# Substitutions in a minibinder against a Petrolisthes MIR domain-containing protein

A leucine in a surface loop is the landmark of this site on the target, a MIR domain-containing protein from Petrolisthes. The starting design, a helical minibinder of 81 residues, meets that loop and the neighbouring strands. All structures and binding effects described here are computed, and none of the binders has been made or assayed.

Target sequence: MSDNESSTPSQVQWLGRTEEKFRKQGAEPHYLLASPTASQLTLGHYTGTNTDACFRVHYFSELSVNPDNFRLVALETMVGGRHLYGSSTGNNIYIRPESVNLSTITESDDRFFRLFRQPGDRYHYLRHHHSGKIVAASGSEVTLVEHTGTPQNHMLFEKFTCTSS

Starting binder sequence: MSRLERRRRALRLLRKMRRLVEEYERNPGDEKAVKKIFERVDKAGKRIKSRLVRNAFREVRFAMEAGLDPRIVVRQLEKML

A model of the two together, with the target as the first chain:
Amino acid sequence: MSDNESSTPSQVQWLGRTEEKFRKQGAEPHYLLASPTASQLTLGHYTGTNTDACFRVHYFSELSVNPDNFRLVALETMVGGRHLYGSSTGNNIYIRPESVNLSTITESDDRFFRLFRQPGDRYHYLRHHHSGKIVAASGSEVTLVEHTGTPQNHMLFEKFTCTSS
Amino acid sequence: MSRLERRRRALRLLRKMRRLVEEYERNPGDEKAVKKIFERVDKAGKRIKSRLVRNAFREVRFAMEAGLDPRIVVRQLEKML
């Protein structure tokens, strides 16, 4: 059979980072949060500090695959330089300390998410790159769920630049 | 199309991409010029059959829009060709 499958590993190139917060679609001002001691991503009210709701969003370019509808990202917390990971075999989105500089990474792993933009550019959703599961909120919990088709309201986020200082 | 011809075409597109990036970098605050550059990048990306080169044009467009460094994408493509 054809031997057209590339033997080259998936290669990613760090492009840079922004500082952004993610507000869940809905009436309540609920944001993705990572408090300094949190081991898991949560959802909650933004109460006046950007550090819990603000993430360093690292963007990557993966030219060998088709990124038509998304941006490849990895998220880092503002405090402690911890990285968000999706479980490939489960539903958890957890936060771990990391010593590796994201700008030096050349292969994707469980830190990577696909950031999609809804038509009309107000809302975004995130899928875990390796598992394809979507980031979804239920109460204060934020987990990975299997979902096909149009994202539901609890899977949609508005993305904002963090205000400086 | 032969392998040599495909490579020559890809290299011509790389040079075009490099020129567009240079034009953007000279005057990123000129909204009218930037809009025209965006249109040229978008149009070029749609016509390209090579997935690698097409994706690079899309990533250049994103980098420009997001305030990131599009020269990184140009270098990335060059290394892969």

The leucine is target L63, and binder helices 3 and 4 surround it. Nearby, binder E59 pairs with target R71, while binder F62 and L68 rest on the strands. Below, target residues are labelled as such, and all others belong to the binder. Each candidate is built from and compared with the parent, the best design up to that point.

(1) The L52M and K79R candidate is predicted to bind more strongly than the parent. M52 in helix 3 lies against target L63, as the leucine does. In helix 4, R79 hydrogen-bonds to target Q13, whereas K79 has no stable partner, and elsewhere E59 loses contact with target L63. The longer reach of arginine may account for the gain, although the substitutions are not separated. Both are carried forward.

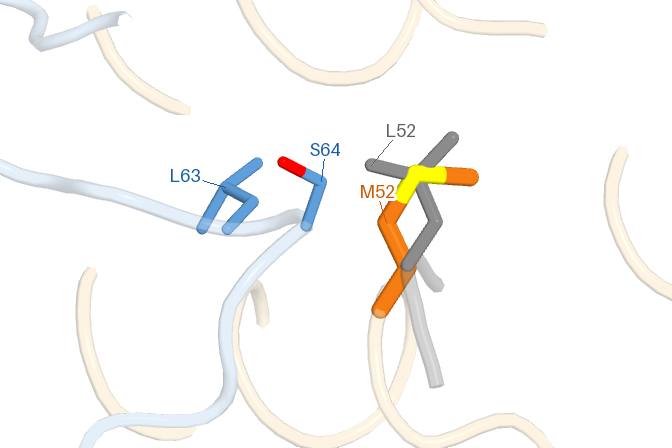
L52M beside target L63 and S64, with the old side chain in gray, the new one in orange and target residues in blue. In every panel, a dashed line is a polar contact in that particular model; the discussion ignores those that don't recur across predictions.

(2) Introduced together, R51K, R58Q, A66T and M80Q lower the predicted affinity. Positions 51, 58 and 66 only graze the target in this parent, and Q58 actually gains packing on target P67. M80 in helix 4, however, sits against target L63, which Q80 scarcely reaches. Placing a polar amide beside the leucine is a plausible cost. The parent is retained.

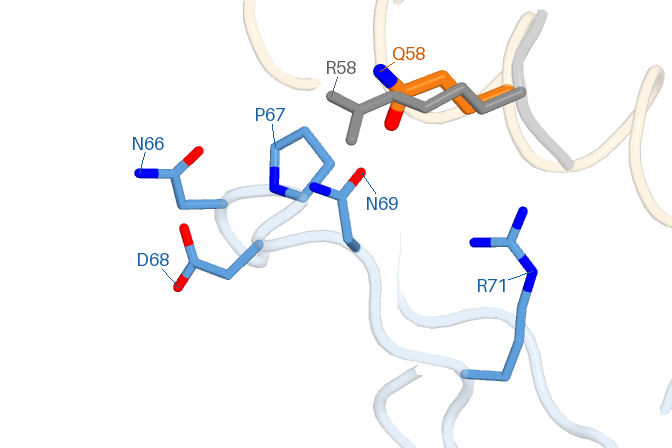
R58Q with target N66, P67, D68, N69 and R71.

(3) The effect of L14A and D69N on modelled binding is a large reduction. The contacts do not explain it: position 14 in helix 1 has no lasting target partner, and loop position 69 brushes target L15 both before and after. Shortening L14 may weaken the binder's own fold. The pair is discarded.

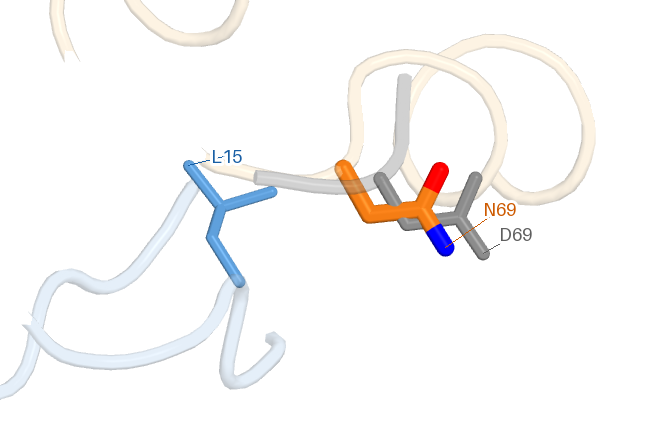
D69N next to target L15.

(4) Following F62Q and D69Y, predicted binding is greatly reduced. The candidate cannot be placed reliably on the target, so its contacts are unknown. In the parent, F62 in helix 3 lies on target Y59 and R71, whose flat groups suit an aromatic ring. Losing that ring may be responsible, though the bulky tyrosine at loop position 69 could contribute. Neither is kept.

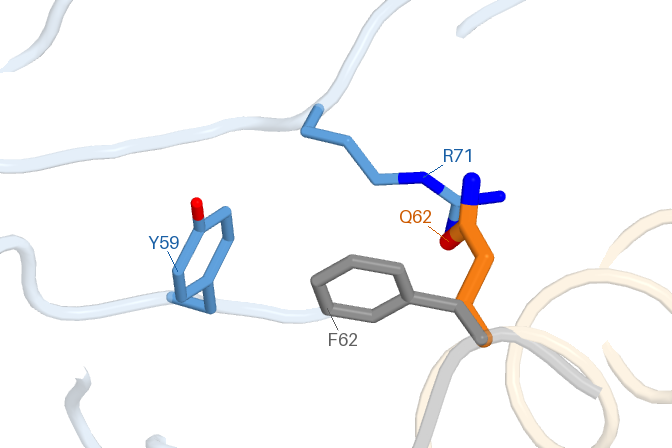
F62Q overlaid on the parent's pose, with target Y59 and R71.

(5) The K32R candidate is expected to bind about as well as the parent. The charge is conserved, and neither side chain engages the target from this position in helix 2. The parent keeps K32.

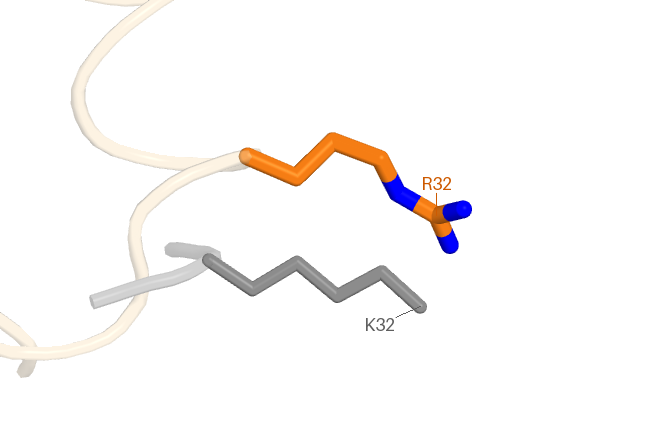
K32R, with no target residue near enough to draw.

(6) E59F, F62Y, L77P and M80L together give a severely compromised predicted affinity. F59 trades the salt bridge to target R71 for wider packing, while Y62 and L80 keep the old partners. P77 loses the contact that L77 makes with target L63. The binder shifts, and Q76 no longer bonds to the backbone of target S61. Proline, which lacks a backbone NH, may distort helix 4, but its share is not isolated. The set is rejected.

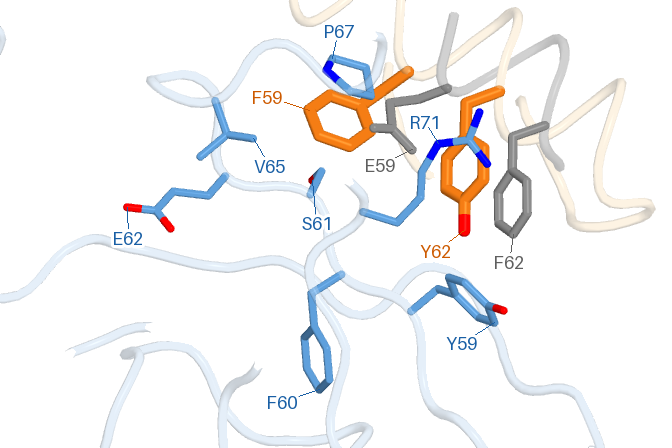
E59F and F62Y among target Y59, S61, P67 and R71.

(7) Judged against the parent, the computed effect of N55R and E59W is about neutral. N55 in helix 3 bonds to the backbone of target L63, whereas R55 bonds to that of target S64 and spreads along the loop. W59 gives up the salt bridge, covers more surface and bonds to the backbone of target E62 and V65. The added contacts may only offset the cost of accommodating larger side chains. The parent stands.

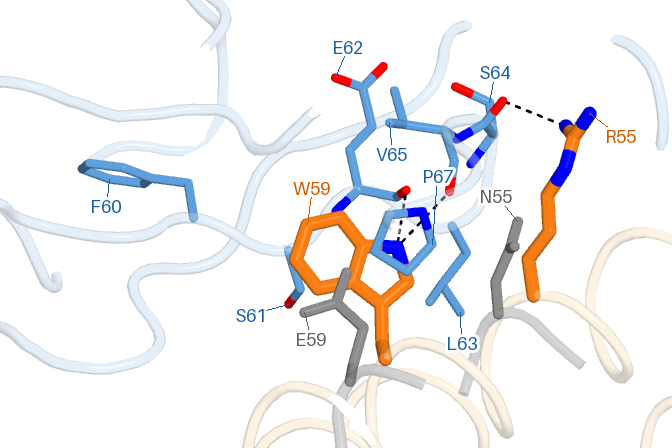
E59W and N55R along target F60 to V65 and P67.

(8) After F38M, R51E, N55D and E59N, predicted binding is reduced. M38 stays off the interface, E51 remains marginal, and N59 hydrogen-bonds to target S61. D55 loses the bond to the backbone of target L63, possibly because aspartate lacks the amide donor of asparagine. The binder also moves, taking M52 and A56 off that leucine. No single cause can be assigned, and the set is dropped.

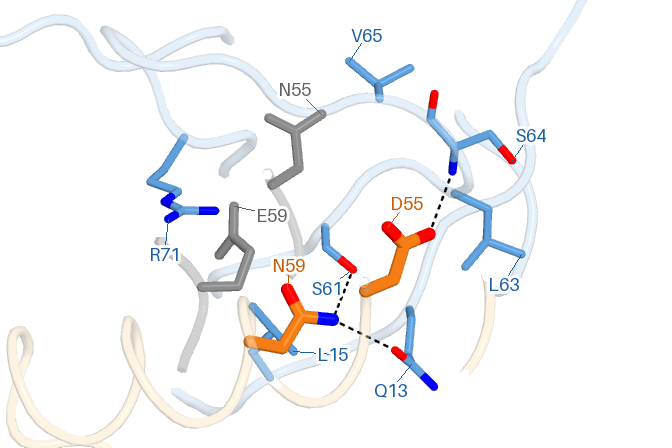
E59N and N55D with target L15, S61, L63, S64 and R71.

(9) With N55R alone, modelled binding is on par with that of the parent. The backbone bond to target L63 gives way to backbone bonds with target E62, D68 and F70. The arginine also approaches target R71, and repulsion between these positive charges may cancel the benefit. N55 is retained.

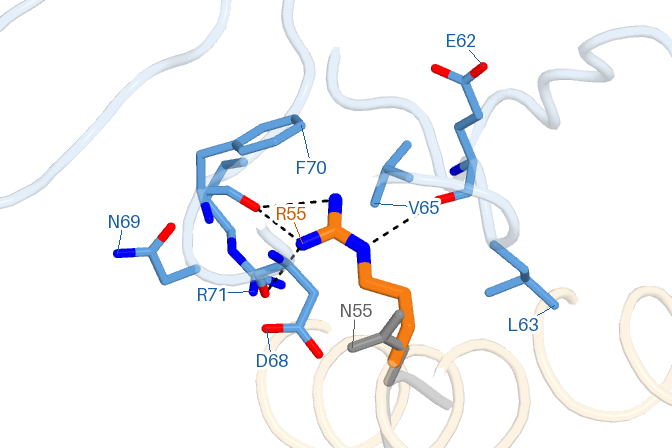
N55R near target E62, L63, D68, F70 and R71.

(10) Introducing N55Y and L68N sharply lowers the expected affinity. No dependable model of the complex emerges. The parent's loop residue L68 covers target L15, G16 and Y59, a largely nonpolar patch that probably suits asparagine poorly. Tyrosine may also fail to reproduce the backbone bond of N55. Neither substitution is adopted.

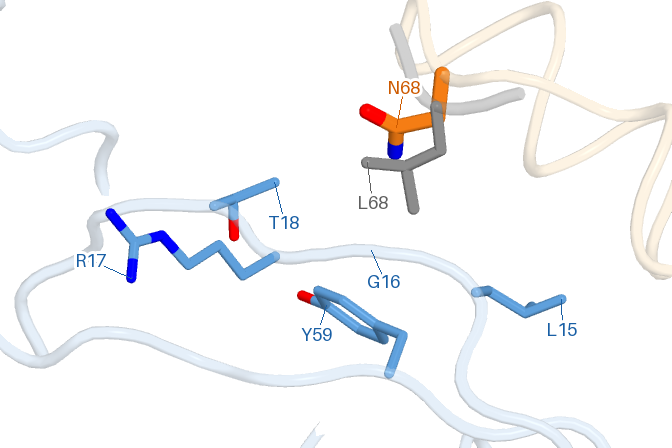
L68N overlaid on the parent's pose, with target L15 to T18 and Y59.

(11) The predicted effect of N55Q, E59V, F62M and Q76D is a large loss of binding. The candidate's placement is too uncertain to yield contacts. In the parent, Q76 in helix 4 bonds to both the backbone and side chain of target S61, which a shorter, charged aspartate is unlikely to match. The other substitutions also replace interface residues, so the loss may be shared. The parent is unchanged.

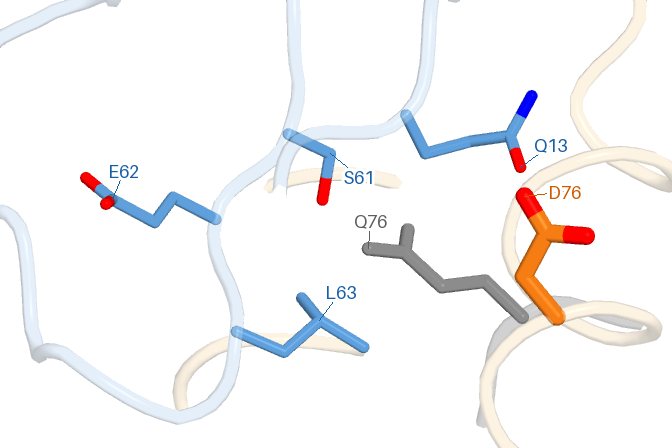
Q76D overlaid on the parent's pose, with target Q13, S61, E62 and L63.

(12) Following E59N alone, predicted binding is enhanced. This helix 3 position gives up its salt bridge to target R71, but gains a hydrogen bond to target S61 and packing on target P67. N55 now meets target V65, and R58 meets target N66 and P67. A compact, neutral amide appears to let the helix settle against the loop, a benefit presumably masked in candidate 8. E59N is carried forward.

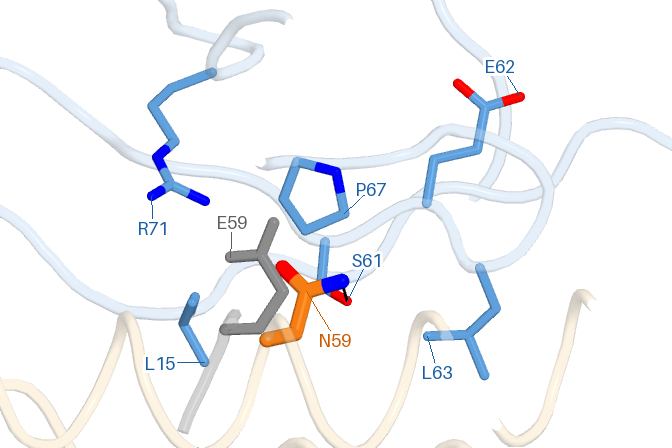
E59N with target S61, L63, P67 and R71.

(13) The N59D candidate is predicted to bind more weakly than the parent. D59 keeps the bond to target S61 and restores the salt bridge to target R71, yet positions 55, 58 and 59 all lose their packing on target P67. Because the two side chains are nearly the same size, this suggests that the neutral amide matters, beyond any benefit of shortness. N59 stays.

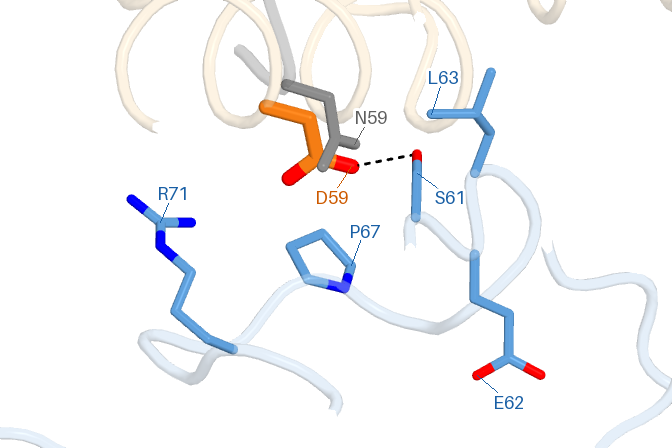
N59D with target S61, E62, L63, P67 and R71.

(14) Combined, M52V, R58Y, N59L and R79L give a much poorer computed affinity. V52 still touches target L63. However, Y58 cannot form the arginine's salt bridge to target D68, L59 loses the hydrogen bond to target S61, and L79 loses that to target Q13. The Q76 bond to the backbone of target S61 also disappears. Packing seems a poor replacement for these polar links, and none of the substitutions is kept.

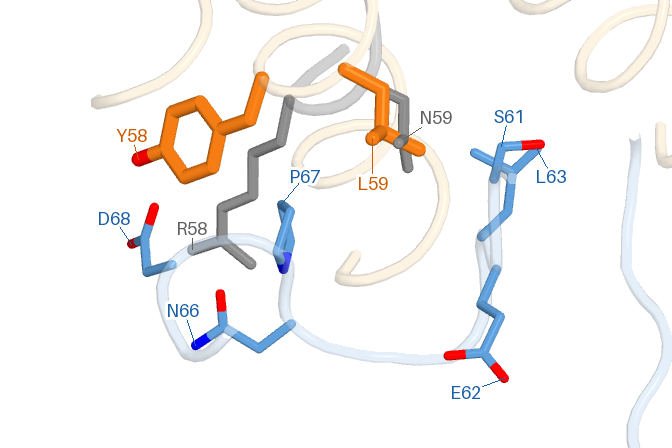
N59L and R58Y beside target S61, N66, P67 and D68.

(15) The effect of N59D, A63Q, Q76N and M80E on predicted binding is a steep decline. Q63 and E80 gain hydrogen bonds to target L15 and Q13, respectively. The shorter N76 loses its bonds to target S61, however, and positions 52, 55, 76 and 80 all release target L63. Uncovering the leucine probably adds to the penalty already seen for N59D. The parent is retained.

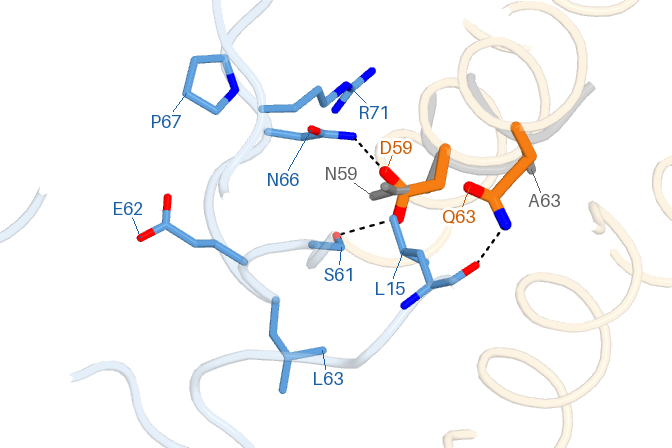
N59D and A63Q with target L15, S61, P67 and R71.

(16) After F38Q, A66M, D69N and I72A, modelled binding is enhanced. M66 in helix 3 reaches target Y59, which alanine does not. N69 forms a backbone-to-backbone hydrogen bond with target L15, and L68 extends to target R17. A72 in helix 4 keeps target Q13 but leaves target L15, perhaps making room for the binder loop, while position 38 remains off the interface. No substitution can be credited alone, although the presence of D69N here points to L14A as the likelier problem in candidate 3. All four are kept.

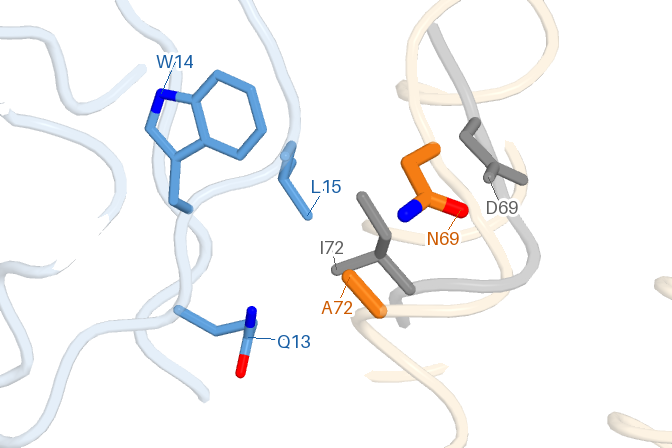
I72A and D69N against target Q13, W14 and L15.

Candidate 16 is the best design overall. It carries F38Q, L52M, E59N, A66M, D69N, I72A and K79R, has a confidently modelled interface, and is predicted to bind far better than the starting design.

Final binder sequence: MSRLERRRRALRLLRKMRRLVEEYERNPGDEKAVKKIQERVDKAGKRIKSRMVRNAFRNVRFAMEMGLNPRAVVRQLERML

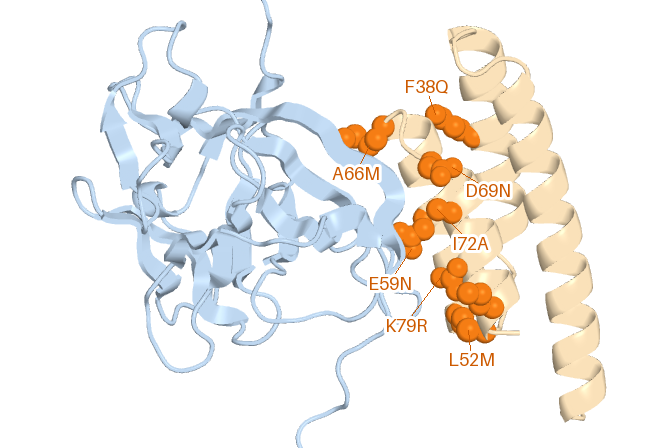
The whole final complex, with the target in pale blue, the binder in pale orange and side chains that differ from the start as orange spheres.

The predictions favor a binder that encloses target L63 in nonpolar side chains, here M52, A56, L77 and M80. Beside these they favor neutral amides: N55 for the backbone of the target loop, and N59 and Q76 for target S61. Arginines at 58 and 79 reach target D68 and Q13. Over the strands around target L15 and Y59, the preferred arrangement has an aromatic F62, hydrophobic M66 and L68, and a backbone bond from position 69, accompanied by a small residue at 72.

The predictions disfavor an acid at 59, even though it forms a salt bridge, and show no gain from the extra contacts of R55 or W59. Less certainly, since the evidence comes from combined substitutions, they argue against polar replacements for F62, L68 or M80, shortening Q76, placing proline in helix 4, and trimming L14.